# Mutating a nanobody against a Gemella NifU-family protein

The target is the SUF system FeS assembly protein, NifU family, from Gemella.

Target sequence, possibly a single domain: MSFSDLKDLYKQVILDHSKHPRNYGVIEDSYKLEMLNPSCGDKITVSMCIENNIITDIKFIGTGCSISLASASMLTEELKGLSVEKANEKIKDFLNMIMGTEYDADNLEDSISLENISKLPARVKCATLAWKITEKILEENKNS

Starting nanobody, numbered sequentially rather than by an antibody scheme: EVQLVESGGGLVQAGGSLRLSCVASGIDISDEELAWYRQPPGNERDWVATIGDGRTDYADSVKGRFTVSRDNAKNTLYLQMNSLEPEDTATYYCWDFFINIWGQGTLVTVSS

Predicted complex (target, then binder):
């Protein structure tokens, strides 16, 4: 696959997730949290069910830019069915990728298409919002 | 075959204005996330401005002086630079986020 082909694939993946978000909605009687990105007005709610340390369902709803919606869609698709431990590993690698630090690319699926956000500081908060919400949900429920 | 070509750089006195252009070929820029960067002599590339998804964003050092815009009919990204300072001296590059492609740059020199 040429370098040009990889760039076309990344764009296609991002736009597809933004226009056809996976797992869109709210789960009733679940762990959920909403956050707002005050810089651009993005607002995302992530909700999830955790049973026996497994994320059995995860959804998101919100408004925002194409990057924030695509990122949230990728998150829900990649985390569904994982143990909390594996989900935290994936979140760590995603956030490291966005920050431009060392990460394990093998742990990321469609979300690797966002790797160049590290060069675009104006969109970092957009790309990370849903992942930071989820990180907080998992941390708060570890202590409960 | 996708190319970004910057132009409009040159020598200008402090307090002056310049408009940079970045002409795209091989892609339609209307739905792209596009940015301007600059590389001062002997330094790293610094982000300047971004346009995409109905928004514009600017580095603090250029807010109120620079305006990023695009003309979809001409497939061209612009950077209007006003109230130029010697610290704005740099090679200016346009960049497309989705395809991760840089232009070759255009030099802006601001003299005091």
């Amino acid at each position: 696959m040429s370098f040009s082909d990889l760039k076309d694939l990344y764009k296609q993946v991002i736009l597809d997730h933004s226009k056809h978000p996976r797992n869109y909605g709210v789960i009733e009687d679940s762990y959920k949290l909403e956050m707002l990105n005050p810089s651009c007005g993005d607002k995302i709610t992530v909700s999830m069910c955790i049973e026996n340390n497994i994320i059995t369902d995860i959804k998101f709803i919100g408004t925002g830019c194409s990057i924030s919606l695509a990122s949230a869609s990728m998150l829900t698709e990649e985390l569904k069915g994982l143990s909390v431990e594996k989900a935290n590993e994936k979140i760590k690698d995603f956030l490291n990728m966005i920050m431009g630090t060392e990460y394990d690319a093998d742990n990321l699926e469609d979300s690797i298409s966002l790797e160049n956000i590290s060069k675009l500081p104006a969109r970092v908060k957009c790309a990370t919002l849903a992942w930071k919400i989820t990180e907080k949900i998992l941390e708060e429920n570890k202590n409960s | 075959e996708v190319q970004l070509v910057e132009s409009g750089g040159g020598l200008v006195q402090a307090g002056g204005s310049l408009r940079l252009s970045c002409v795209a070929s091989g892609i339609d820029i209307s739905d792209e996330e596009l940015a301007w960067y600059r590389q001062p002599p002997g330094n790293e590339r610094d982000w300047v401005a971004t346009i995409g998804d109905g928004r514009t964003d600017y580095a603090d050092s250029v807010k109120g002086r620079f305006t990023v815009s695009r003309d979809n009919a001409k497939n061209t990204l612009y950077l209007q630079m006003n109230s130029l300072e010697p610290e704005d001296t740099a090679t200016y590059y346009c960049w497309d986020f989705f395809i991760n492609i840089w232009g070759q740059g255009t030099l802006v020199t601001v003299s005091s």

Every structure and binding effect described here is a computational prediction, not a measurement.

## CDR2, CDR1 and the aromatic residues of CDR3

On a quick pass, R55->W seems to hurt predicted binding badly. In the starting design, our first baseline, R55 of the binder's CDR2 lies against target C40 and R123, despite sharing the latter's positive charge. Tryptophan removes that like-charge pairing, yet the mutant has no reliable modelled pose. A rigid double ring may not fit where a flexible arginine does.

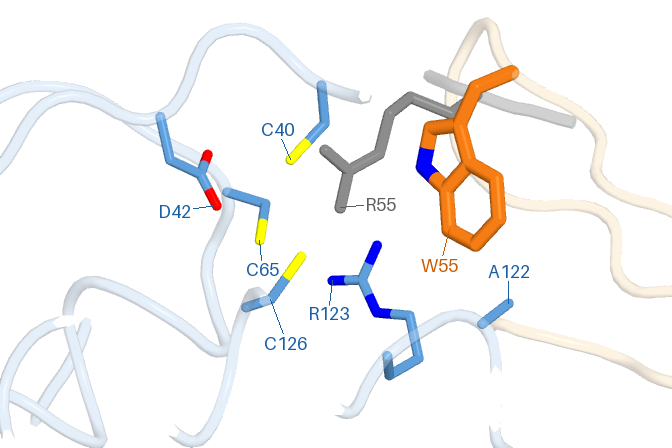
Close-up of R55->W near target C40, A122 and R123, with the old side chain gray, the new one orange and target residues blue. Each close-up shows one of several predicted models, with close polar atoms joined by dashes; only those that persist from model to model count as bonds in the text.

The E33->Q/F98->W mutant is expected to bind far less avidly than the baseline. E33 in CDR1 touches target I67 and forms a salt bridge with target R123, while F98 in CDR3 rests on the helix bearing target K11 and I14. The mutations remove a charge and enlarge a ring. With no dependable pose and both changes made together, we cannot assign the loss to either.

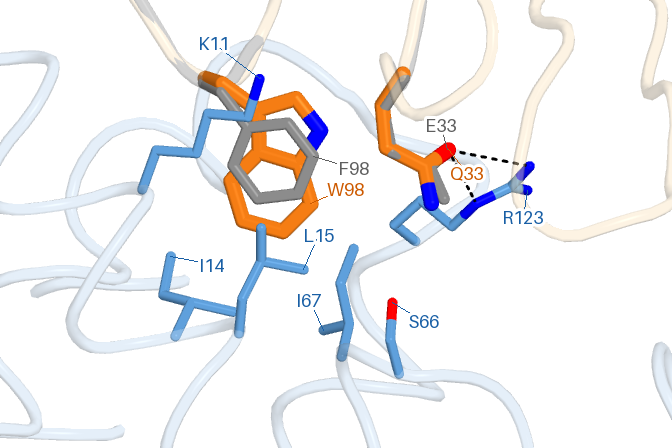
E33->Q/F98->W with target K11, I14, I67 and R123.

The way I read the prediction, T50->M/F97->W is a large loss for binding. T50 in CDR2 touches target L120, and F97 in CDR3 nestles among target I14, N116, I117 and L120. Both replacements are bigger, and the mutant cannot be placed with confidence. Crowding around target L120 is plausible, though either mutation could be responsible.

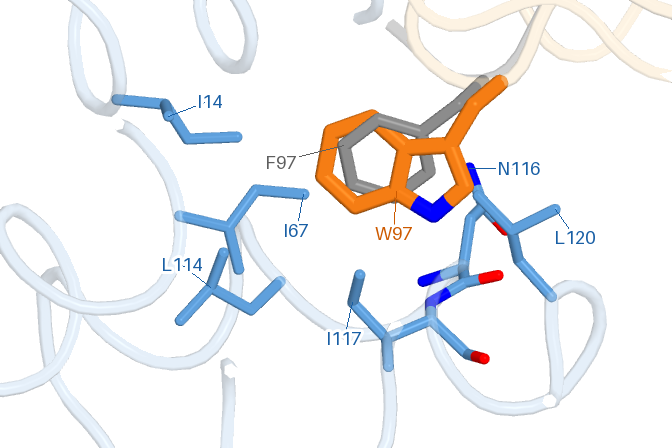
F97->W with target I14, N116, I117 and L120.

In silico, the D28->T/F98->Y mutant's affinity improves over the baseline. Position 28 in CDR1 has no lasting contact with the target as either residue. Y98 keeps the phenylalanine's contacts with target K11 and I14 and also reaches L15. Tyrosine preserves the flat ring and adds a polar tip, which may suit a helix face mixing charged and hydrophobic groups. That makes it the likelier contributor, although it is not tested alone. Both mutations enter the baseline.

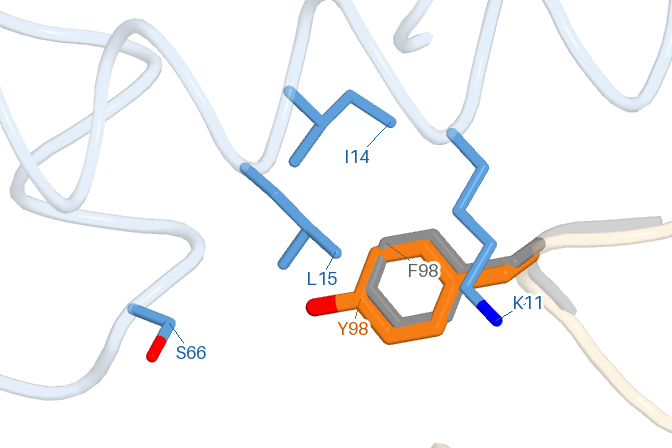
F98->Y with target K11, I14 and L15.

For D57->Q/Y98->I, the predicted annotation is strongly affinity-reducing. D57 in CDR2 sits against target A122 and pairs with the charge of target R123, which neutral glutamine cannot do. Isoleucine, meanwhile, is shorter than Y98 and has no ring to lay across target K11, I14 and L15. No trustworthy pose emerges, and either change might account for that.

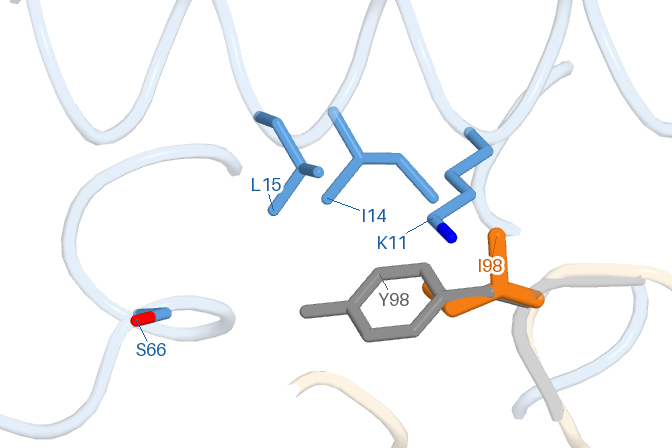
Y98->I, laid onto the earlier design's pose, with target K11, I14 and L15.

## The CDR2 turn and the CDR3 loop

At first look, G54->R seems to hurt modelled binding. G54 in CDR2 has no steady contact, whereas the arginine touches target G64 and C65 and hydrogen-bonds to the G64 backbone. But its neighbours give something up: binder G52 loses its backbone hydrogen bond to target R123, and binder D53 leaves target C65. Glycine may permit a loop shape that arginine disturbs, so look beyond the mutated residue when judging a new contact.

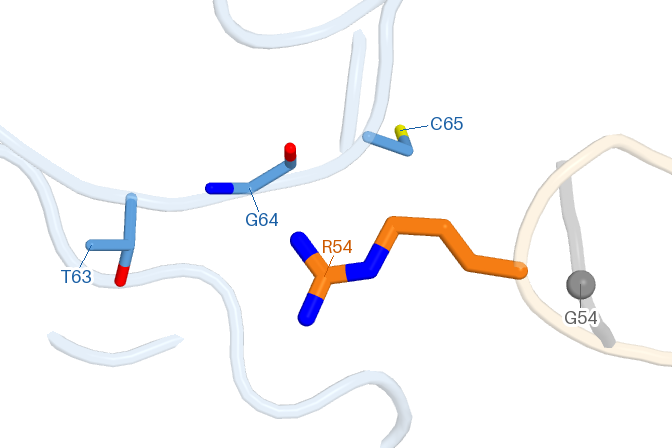
G54->R with target T63, G64 and C65.

The D53->G/N100->T mutant should, by prediction, bind less avidly than the baseline. D53 touches target C65 and hydrogen-bonds to both the backbone and side chain of target S66. Glycine gives all this up and only grazes target R123. In CDR3, N100 rests on target N116 in the current baseline, and threonine adds packing and a hydrogen bond with target K7. Elsewhere, binder T50 gains target A122, but binder W95 loses target N116 and binder Y98 loses target L15. This mutant alone cannot apportion the cost.

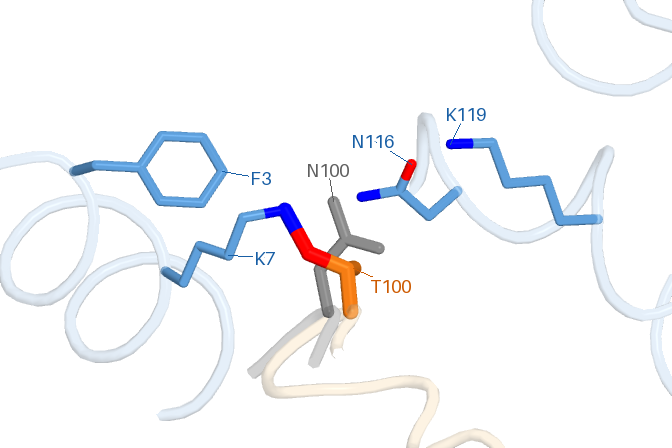
N100->T with target F3, K7, N116 and K119.

As I see it, Y98->D is a major loss for predicted binding. The ring that covers target K11, I14 and L15 gives way to a short carboxylate, and no convincing pose remains. Aspartate could in principle pair with the lysine, but it probably serves the hydrophobic isoleucine and leucine poorly.

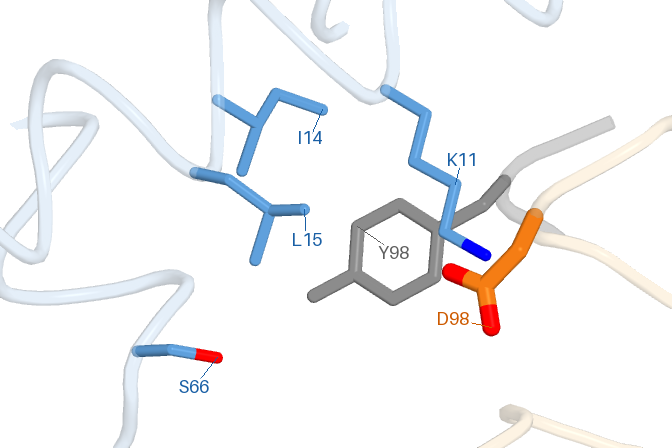
Y98->D with target K11, I14 and L15.

The D53->E mutant's computed affinity is on par with the baseline. Glutamate keeps the contact with target C65 and the hydrogen bonds to target S66. This site apparently accommodates a longer acid without rewarding it, and the baseline keeps D53.

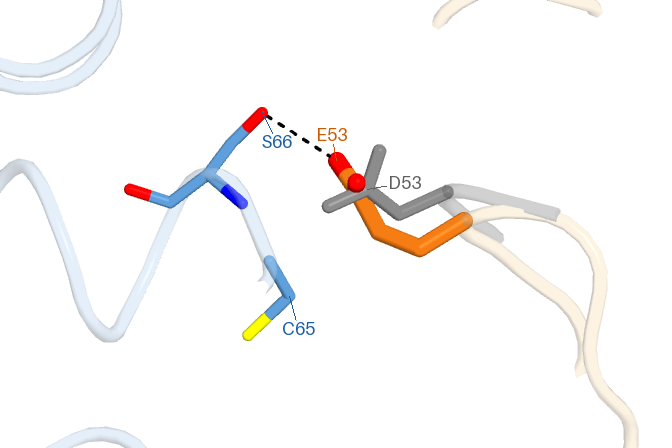
D53->E with target C65 and S66.

Taken alone, N100->T is annotated as affinity-reducing in the prediction. Threonine again keeps the contact with target N116 and adds packing and a hydrogen bond with target K7. These contacts do not explain the decline, though branching next to the backbone might strain the loop. Since this mutation is costly by itself, the earlier double mutant does not establish that D53->G is harmful.

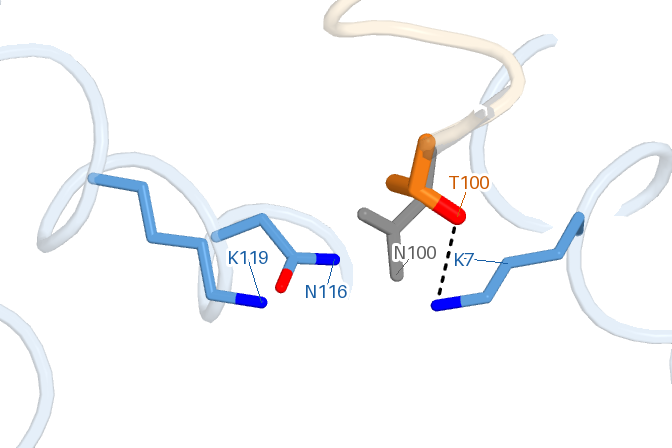
N100->T with target K7, N116 and K119.

## Around target R123 and I67

A quick pass on D57->W/N100->T suggests a severe drop in predicted binding. W57 lies against target A122 and R123 but cannot keep the aspartate's salt bridge, while T100 makes the same contacts as before. CDR2 rearranges: D53 takes up a salt bridge with target R123, and R55 hydrogen-bonds to the backbone of target C40. However, binder R55 leaves target R123, and binder G52 loses its hydrogen bond to it. The drop exceeds that of N100->T alone, which suggests that D57->W adds a cost of its own.

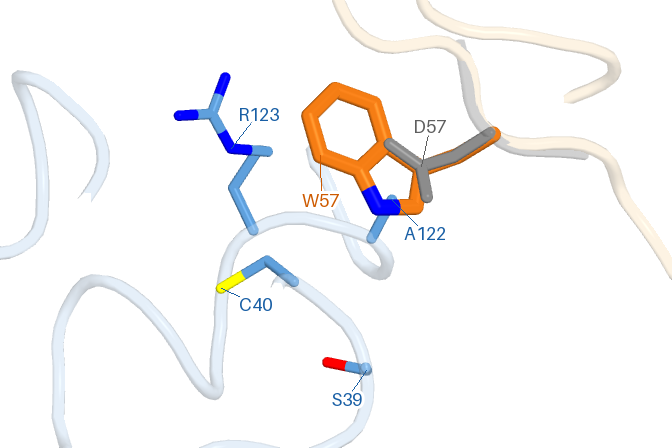
D57->W with target S39, C40, A122 and R123.

The E33->K/I51->P mutant is predicted to bind much less avidly than the baseline. Lysine puts a positive charge where E33 pairs with target R123 and touches target I67. I51 in CDR2 only brushes target R123, but proline restricts the backbone and removes its hydrogen-bond donor. Repulsion or a distorted CDR2 could each explain why the model finds no credible pose.

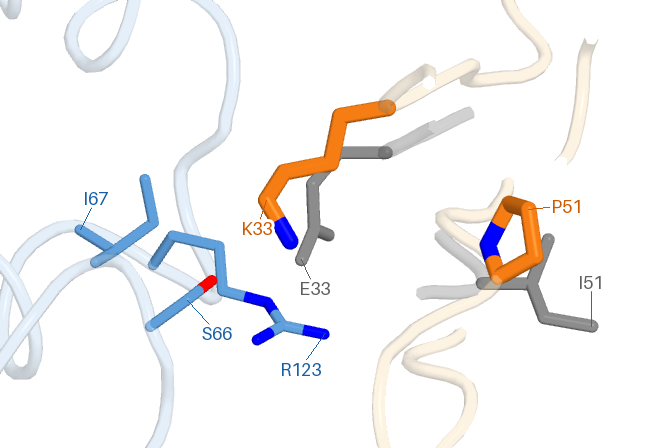
E33->K/I51->P with target S66, I67 and R123.

By my reading, E33->I is a gain for predicted binding. Isoleucine gives up the salt bridge with target R123 and keeps the contact with target I67. Elsewhere, framework Y37 settles against target K119, binder D53 packs against target S66, and the backbone of binder R55 hydrogen-bonds to target R123. A hydrophobic partner probably suits target I67 better, and the salt bridge may be dispensable because binder D57 also pairs with that arginine. I33 joins T28 and Y98 in the baseline.

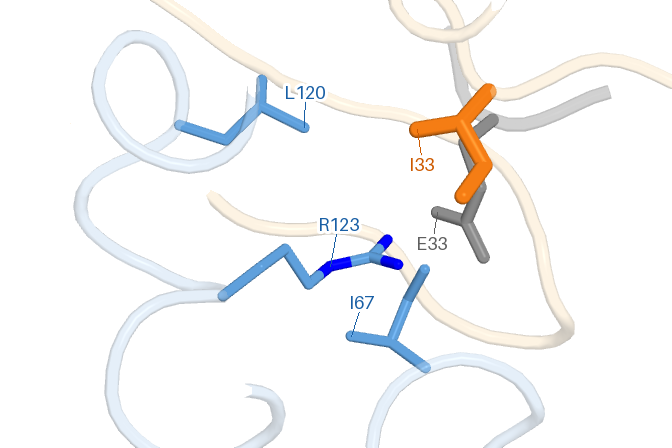
E33->I with target I67, L120 and R123.

## CDR3 against the target's helices

In silico, the Y98->W mutant's affinity falls far below the baseline. Tryptophan touches target K11, I14 and L15 just as tyrosine does, so the contacts leave the loss unexplained. The larger ring may simply fit less comfortably. The result also raises the possibility that tryptophan, rather than glutamine, is what undermines E33->Q/F98->W.

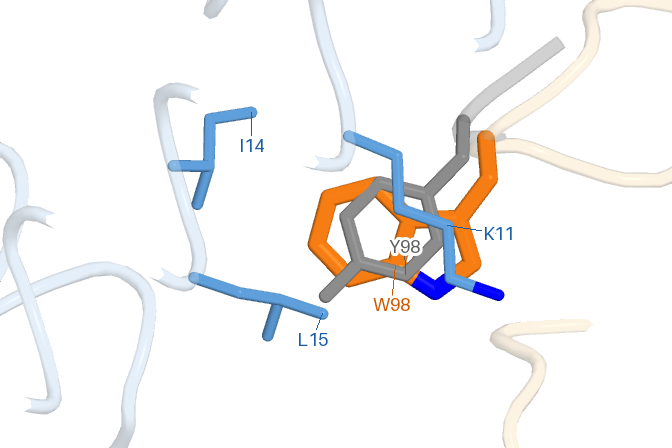
Y98->W with target K11, I14 and L15.

The computed annotation for I33->S/Y98->W is sharply affinity-reducing. Serine replaces the hydrophobic partner of target I67 with a small polar group, tryptophan again replaces the tyrosine facing target K11, I14 and L15, and the pose becomes uncertain. Because Y98->W is already very costly alone, we learn little about serine.

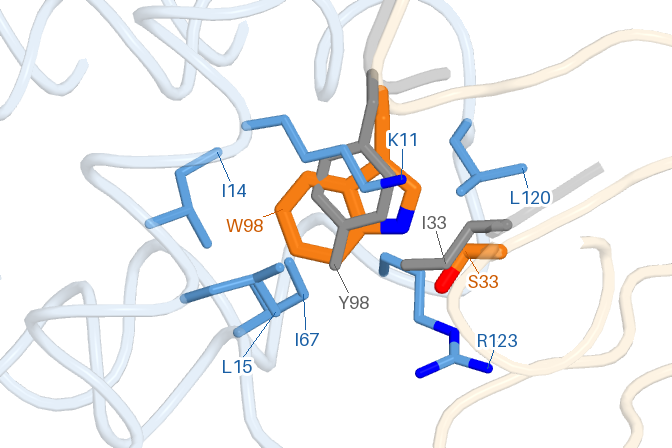
I33->S/Y98->W with target K11, I14, L15 and I67.

On a quick pass, N100->Y seems to damage predicted binding heavily. In this baseline N100 rests against target K7 and N116, and with tyrosine there is no well-defined pose. The ring may be too bulky for that spot. Size cannot be the whole story, since the compact threonine also does worse than asparagine.

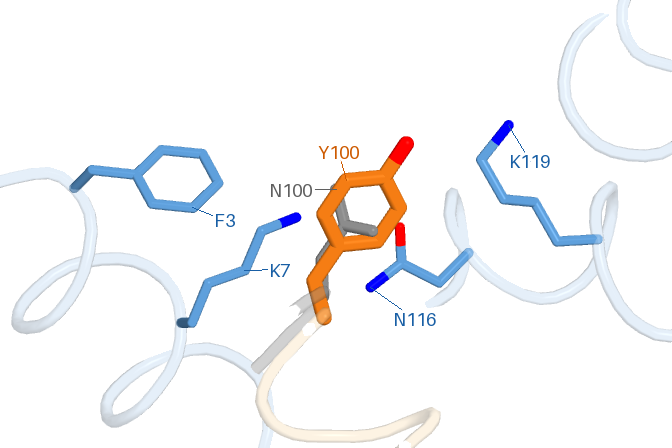
N100->Y with target F3, K7, N116 and K119.

The W95->S mutant is expected to bind less avidly than the baseline. W95 in CDR3 spreads across target N116, K119 and L120, whereas serine keeps no stable contact. Binder T50 also loses its hold on target L120. The broad ring appears both to cover this patch and to support the packing next to it.

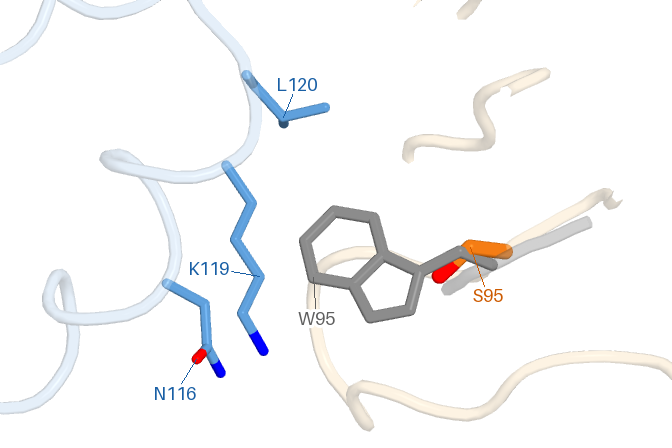
W95->S with target N116, K119 and L120.

## What this target wants from a binder

The best design carries D28->T/E33->I/F98->Y. Its predicted binding is far better than that of the starting nanobody, and its modelled interface is moderately confident.

Final sequence: EVQLVESGGGLVQAGGSLRLSCVASGITISDEILAWYRQPPGNERDWVATIGDGRTDYADSVKGRFTVSRDNAKNTLYLQMNSLEPEDTATYYCWDFYINIWGQGTLVTVSS

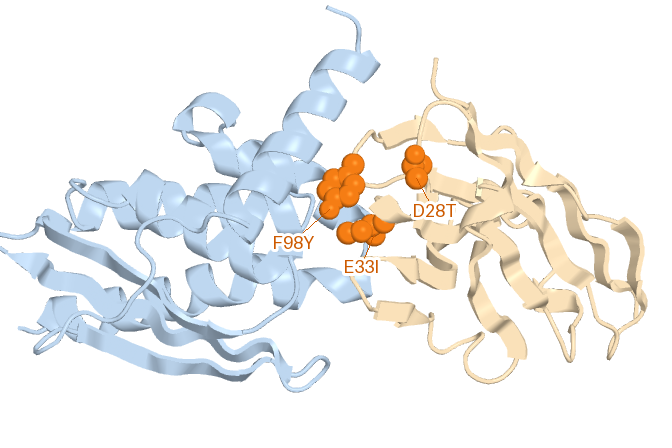
The whole final complex, with the target pale blue, the binder pale orange and side chains that differ from the start as orange spheres.

The predictions favor hydrophobic and aromatic cover for the target's nonpolar surface. Binder Y98 lies across target K11, I14 and L15, and I33 meets target I67. Binder W95 and F97 cover the patch around target N116 and L120, with F97 also reaching target I14 and I67. Framework Y37 and W102 rest on target K119, and W47 on target P121 and A122, though these framework positions are untested.

Among the polar contacts, the predictions favor keeping binder D57 opposite target R123, R55 beside target C40 and R123, and N100 by target K7 and N116. Either acid serves at binder position 53, hydrogen-bonding to target S66, and glycine is preferred to arginine at 54. Binder E32's salt bridge with target K11 and I99's backbone hydrogen bond to target K7 persist in the final model, also untested.

The predictions argue against tryptophan at binder position 55 or 98 and probably 57, aspartate at 98, threonine or tyrosine at 100, and serine at 95. They favor side chains matched to the local surface over added bulk or extra contacts, and at position 33 they prefer hydrophobic packing even at the price of a salt bridge.